Biochemist: What is the starting design, and how does it sit on its target?

The target, ribonuclease VapC from Acidobacteriota: MILADTSVWIDHLRGTSSALRFELEQGRIVMHPYVTAELALGSLKDRRKTVAMLEMLPQLQVAMLSEVRRMAEAHKLHGKGIGLVDVHLIASVMITPGTSLWTVDKRLHGVAEAMRVHRTIL

The starting minibinder: MDESSRREDDKMELKMLELILILLKQRIKRAREKNGSEEDEEEIEELKELEEEVEEEIEELEEELEDD

Modelled complex:
């Protein structure tokens, strides 16, 4: 299973890439409540309908704040150029066996790779 | 908002709606494969209504984008 972060969703919406569509058709994409929230803050015409539909995807658990802080300390994630949402996404993937993080953001990808939770999709 | 921005937003919305349609079709297929319970039938009908609404919105956006 693959968690596509906000950057992957936005890249698909702006471009002609079919990678996200293909992985969705194969049933491999999962969602995170924070990715849905970031997409809902975008310029989409019907936010309510979009949110409702994105919530039809399998949802990862949101890690408890204490788990996120312990992970961030253990892996020294501060100062890596990633935000709080990014750290939450990594934490949720770390606690969910068989799930990996797909992102087009180079900094987040590098962190995910170092923690061996990354997914590379062309 | 200028027309270039609105048109880009419409294109993004169209792409989002196309993905949503895929999700709806998959959810309907899964609901049909489970069993024929009354709850599953109600869910299927609700999902079909949403599917029709999304298809209609796609058609409307495609028409707006064709005028250019």

Structural biologist: The binder has two helices. The first lays Met12, Met16, Leu19, Ile20 and Leu23 across a largely hydrophobic target surface that includes Leu13, Leu24, Leu44, Met53 and Leu57. From the second, Leu50 meets target Met53, while Glu53 and Glu57 form salt bridges with target Lys49. All structures and binding effects discussed here are computed, not measured.

Biochemist: The first mutant is p.Leu50Val, shortening that leucine beside target Met53. What happens?

Structural biologist: Predicted affinity is about unchanged, so the starting design stays. Valine only grazes the methionine, suggesting that the leucine's contact contributes little.

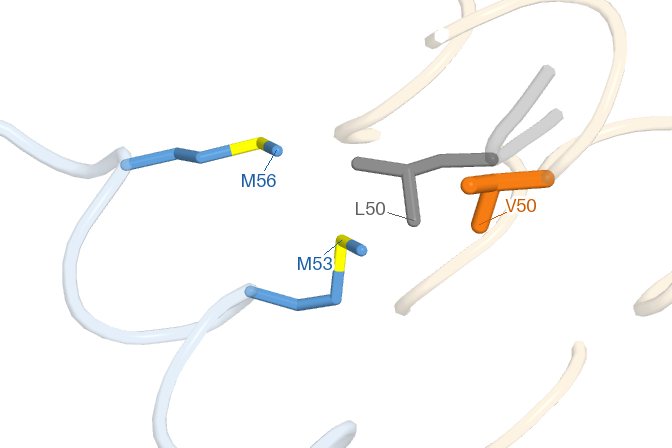
The p.Leu50Val site with target Met53 and Met56, showing the old side chain in gray, the new one in orange and target residues in blue. Here and below, any dashes link polar atoms that lie close in one sampled model; the text counts only contacts that most of the models share.

Biochemist: Binder Lys15 lies against target His12, Leu13 and Gly15. What about p.Lys15Tyr?

Structural biologist: That is expected to hurt, and lysine stays. Tyrosine keeps the contacts with Leu13 and Gly15 but loses His12. A rigid ring may follow this end of the target helix less well than a flexible, positively charged chain.

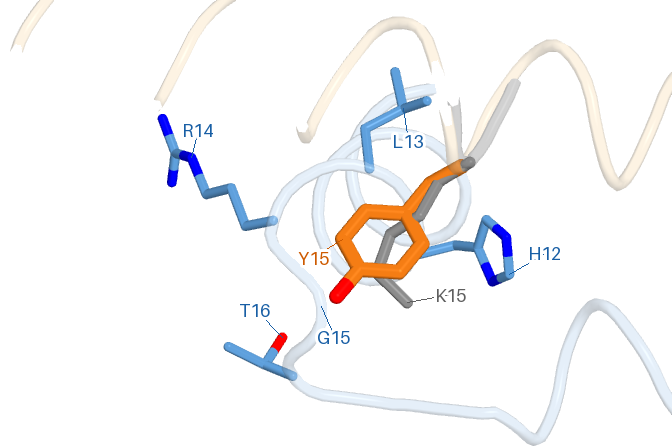
The p.Lys15Tyr site with target His12, Leu13 and Gly15.

Biochemist: And p.Glu13Trp, where the binder's glutamate rests against target Lys45?

Structural biologist: Predicted affinity increases, making this the best design so far. Tryptophan touches both Lys45 and Asp46 in that target loop. Its broad ring probably covers more surface, and the mutation also removes a negative charge near the aspartate.

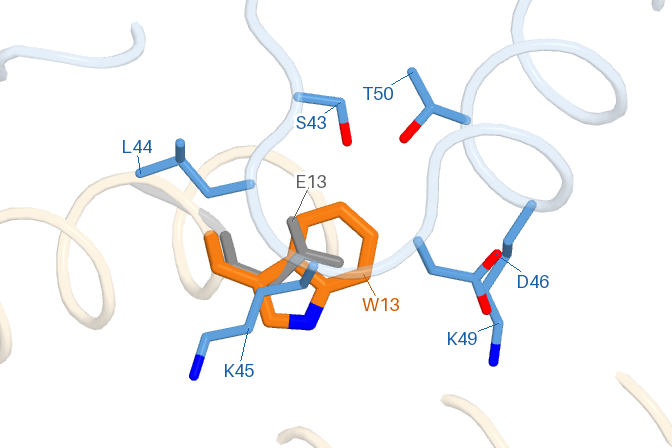
The p.Glu13Trp site with target Leu44, Lys45, Asp46 and Lys49.

Biochemist: With Trp13 in place, how does p.Lys15Arg fare, again replacing the lysine next to target His12, Leu13 and Gly15?

Structural biologist: It comes out ahead in the prediction and is carried forward. Arginine preserves those contacts and adds a hydrogen bond to the backbone of target Leu13. Carbonyls at a helix end often have room for another hydrogen bond, so a long, flexible donor plausibly fits better than either the shorter lysine or the stiff tyrosine.

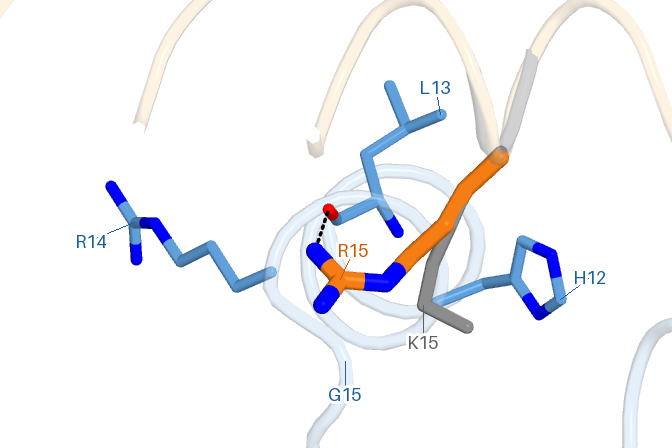
The p.Lys15Arg site with target His12, Leu13, Arg14 and Gly15.

Biochemist: Binder Leu23 touches target Leu57. Does p.Leu23Ile matter?

Structural biologist: It is predicted to boost binding, so Ile23 joins the best design so far. Isoleucine contacts target Leu24 and Met56 as well as Leu57, and binder Arg30 gains a hydrogen bond to the Met56 backbone. The two side chains are the same size, so the likely difference is shape, with the earlier branch fitting this hydrophobic patch more closely.

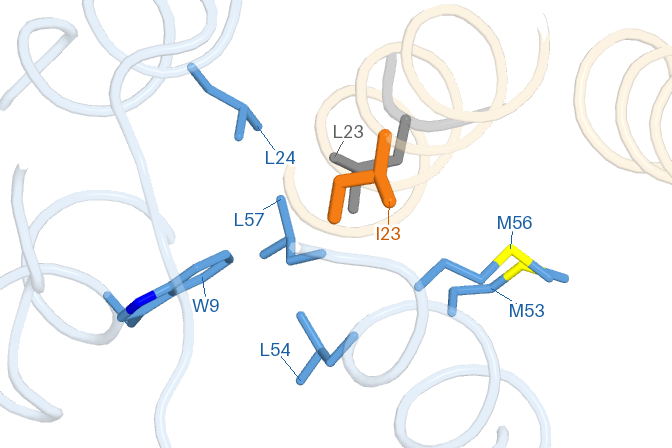
The p.Leu23Ile site with target Leu24, Met56 and Leu57.

Biochemist: Binder Gln26 hydrogen-bonds to the backbone of target Leu24 and Glu25. What does p.Gln26Leu do?

Structural biologist: The mutant comes out about level in the prediction, and glutamine is retained. Leucine cannot make those bonds, but settles against target Leu24 and Gly27. Binder Ile23, Arg27 and Arg30 also lose their contacts with target Met56. The new packing may offset the losses, or those contacts may count for little.

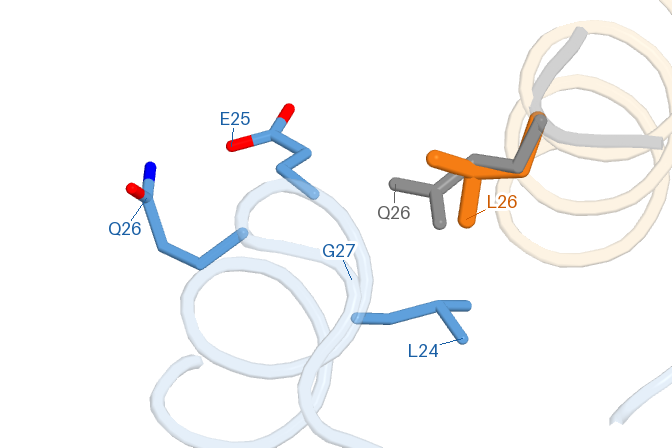
The p.Gln26Leu site with target Leu24, Glu25 and Gly27.

Biochemist: What about p.Lys11Glu, on the binder's first helix, where the lysine has no lasting target contact?

Structural biologist: Predicted affinity hardly moves, and the mutation is not kept. Glutamate also stays clear of the target, which probably explains why the charge reversal is tolerated.

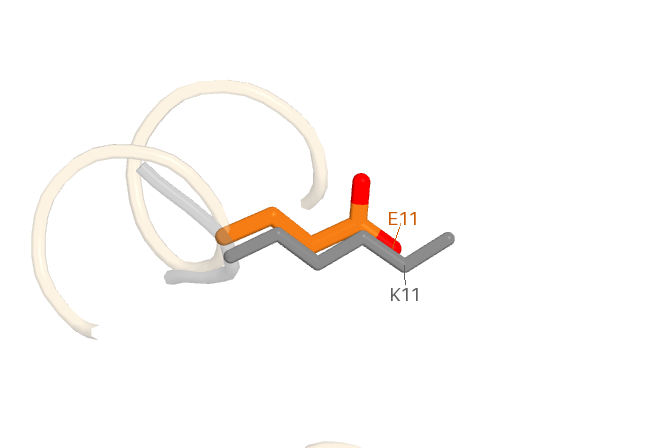
The p.Lys11Glu site, with no target residue near enough to draw.

Biochemist: Binder Asp10 forms a salt bridge with target Lys45. How does p.Asp10Asn compare?

Structural biologist: It is expected to make little difference, so aspartate remains. Asparagine hydrogen-bonds to the same lysine, suggesting that a neutral polar partner serves about as well as a charged one.

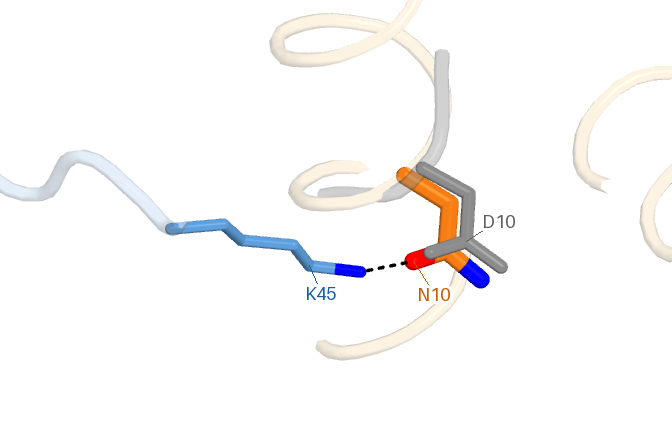
The p.Asp10Asn site with target Lys45.

Biochemist: Next come p.Trp13Met and p.Met16Leu together. The binder's tryptophan covers target Lys45 and Asp46, and its methionine touches target Leu13 and Thr50. What is the result?

Structural biologist: The pair is predicted to diminish binding, so neither is adopted. Binder Met13 retains only Lys45, while Leu16 keeps the old contacts and adds target Leu44. Elsewhere, binder Leu19 reaches target Leu20 and binder Glu53 pairs with target Lys49, but binder Arg27 and Arg30 let go of target Met56. Losing the broad ring is a plausible cause, given its earlier advantage over glutamate, though this mutant cannot separate the two mutations.

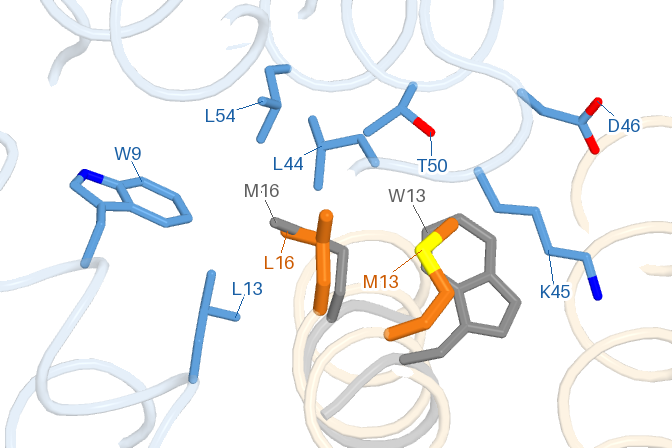
The p.Trp13Met and p.Met16Leu sites with target Leu13, Leu44, Lys45, Asp46 and Thr50.

Biochemist: Glu64, late in the binder's second helix, makes no steady contact with the target. What of p.Glu64Ala?

Structural biologist: Predicted binding stays much the same, and Glu64 stays too. Alanine is likewise away from the interface. Binder Ile23 loses touch with target Met56, so that particular contact seems dispensable.

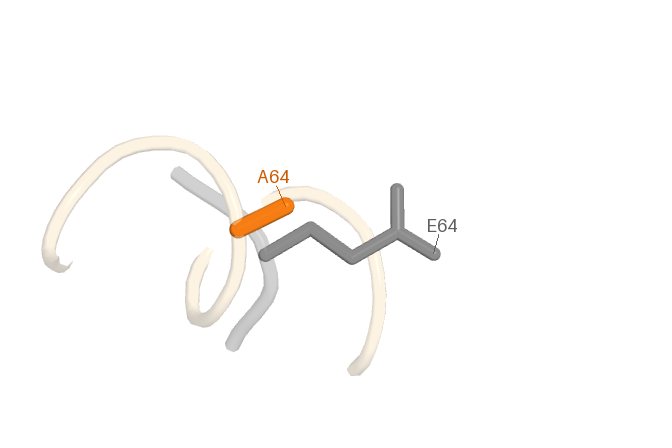
The p.Glu64Ala site, with no target residue within drawing range.

Biochemist: And p.Asp9Ser, at a first-helix position with no persistent target partner?

Structural biologist: It is expected neither to help nor to hurt, and is set aside. Serine finds no partner either, so the lost charge apparently matters little.

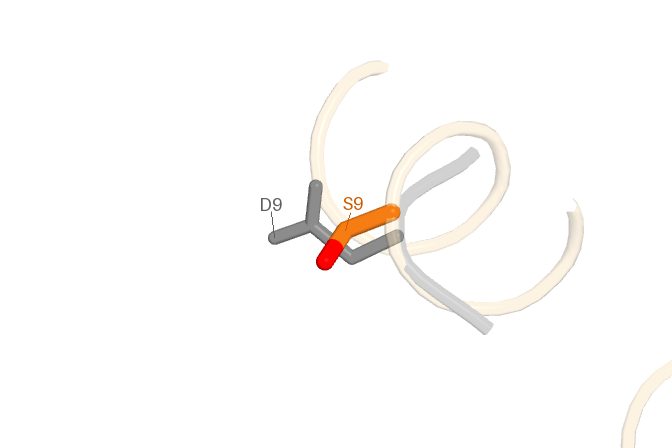
The p.Asp9Ser site, with no target residue close enough to show.

Biochemist: Now p.Ala31Leu, in the binder's first helix, comes with p.Gly36Ser, in its loop. Neither original residue steadily touches the target. How does that mutant do?

Structural biologist: It roughly ties with the best design so far in the prediction, and neither mutation is kept. Both new residues remain off the interface. The contact between binder Ile23 and target Met56 again disappears without evident cost.

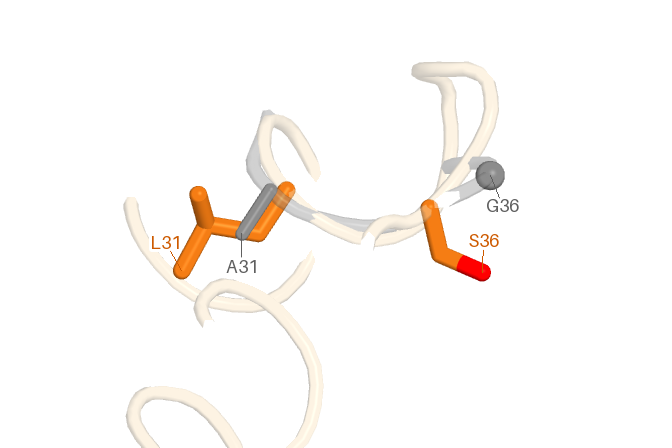
The p.Ala31Leu and p.Gly36Ser sites, with no target residue nearby to draw.

Biochemist: Binder Ile20 and Leu50, on different helices, both touch target Met53. What happens with p.Ile20Gly plus p.Leu50Phe?

Structural biologist: Predicted affinity increases, and both enter the best design so far. Gly20 scarcely meets Met53, but Phe50 spreads across target Lys49, Ala52, Met53 and Met56. Binder Trp13 now reaches target Lys49, and binder Met16 trades target Thr50 for Met53 and Leu54. Binder Leu24 loses target Met53, and binder Gln26 loses its bond to target Glu25.

Glycine usually destabilizes a helix, but here it may make room for the ring and let the surfaces settle together. Since leucine and valine were about equivalent at position 50, any benefit there may require a larger side chain. Neither mutation appears alone, so the credit belongs to the pair.

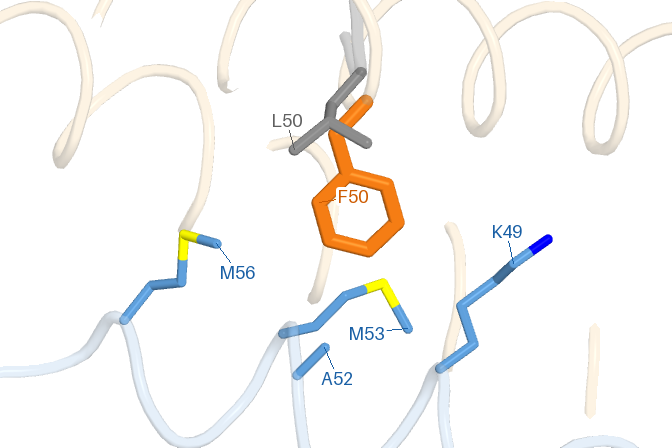
The p.Leu50Phe site with target Lys49, Ala52, Met53 and Met56.

Biochemist: In this background, binder Gln26 bonds to the backbone of target Leu24 alone. What does p.Gln26Leu do here?

Structural biologist: Once more, predicted affinity is essentially unchanged, and glutamine remains. Leucine only brushes target Leu24, Glu25 and Gly27, and binder Arg30 loses its bond to target Met56. With so little packing in compensation, neither hydrogen bond looks essential.

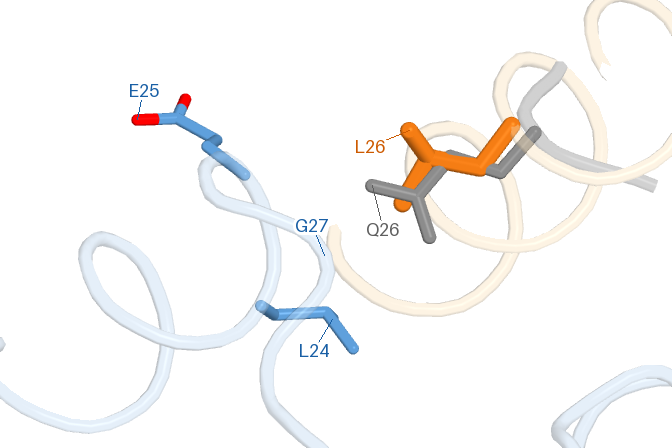
The p.Gln26Leu site with target Leu24, Glu25 and Gly27.

Biochemist: Binder Leu19 nestles among target Trp9, His12, Arg21 and Leu24. What about p.Leu19Ala?

Structural biologist: It comes out about even in the prediction, so leucine is retained. Alanine only skims Trp9, His12 and Leu24, and binder Phe50 loses target Met56. Meanwhile, binder Arg15 gains a backbone hydrogen bond to target His12, binder Met16 regains target Thr50, and binder Gln26 bonds again to the target Glu25 backbone. These shifts may compensate, but the contacts do not clearly explain the tolerance.

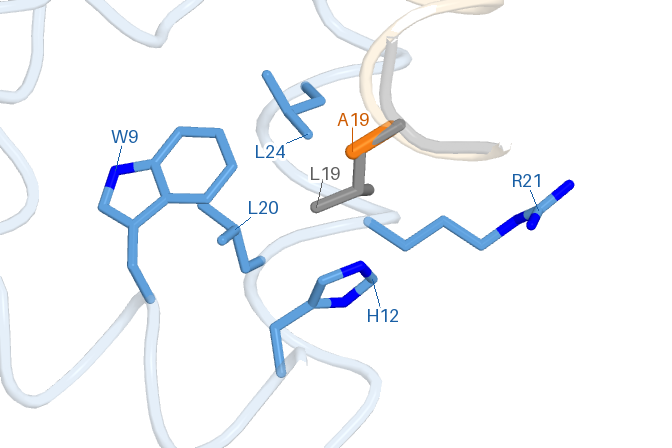
The p.Leu19Ala site with target Trp9, His12, Arg21 and Leu24.

Biochemist: Binder Asp9 still has no steady target contact. How does p.Asp9Ser fare in this background?

Structural biologist: No appreciable change in binding is predicted, and aspartate stays. Serine just grazes target Ser43, probably too lightly to matter.

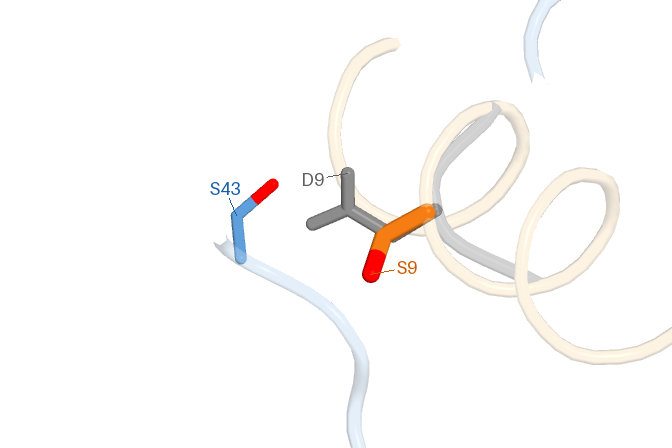
The p.Asp9Ser site with target Ser43.

Biochemist: Which design is best overall?

Structural biologist: The one carrying p.Glu13Trp, p.Lys15Arg, p.Ile20Gly, p.Leu23Ile and p.Leu50Phe. It comes out far ahead of the start in the prediction, with a confidently modelled interface.

Its sequence: MDESSRREDDKMWLRMLELGLIILKQRIKRAREKNGSEEDEEEIEELKEFEEEVEEEIEELEEELEDD

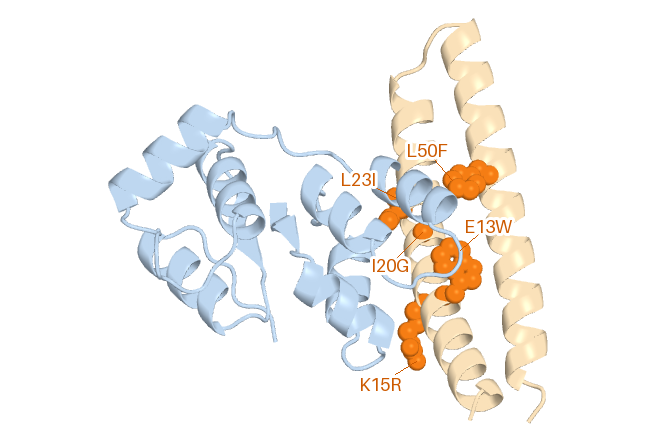
The whole final complex, with the target in pale blue, the binder in pale orange and side chains that differ from the start as orange spheres.

Biochemist: So what does this target want from a binder?

Structural biologist: The predictions favor a hydrophobic face with well-placed polar edges. They favor a broad ring at binder position 13, against target Leu44, Lys45, Asp46 and Lys49, and arginine at 15, reaching the target Leu13 backbone. Isoleucine suits position 23, among target Leu24, Met56 and Leu57. Phenylalanine at 50, together with glycine at 20, suits the target helix around Met53.

Binder Met12, Met16, Leu19 and Ile22 complete the hydrophobic face, although Leu19 tolerates alanine. Acidic binder residues pair with target Arg21, Lys45 and Lys49, but the charge at binder position 10 appears optional. The changes to avoid, according to the predictions, are tyrosine at 15 and the combination of methionine at 13 with leucine at 16. Leucine at 26 and the mutations away from the interface offer no predicted gain.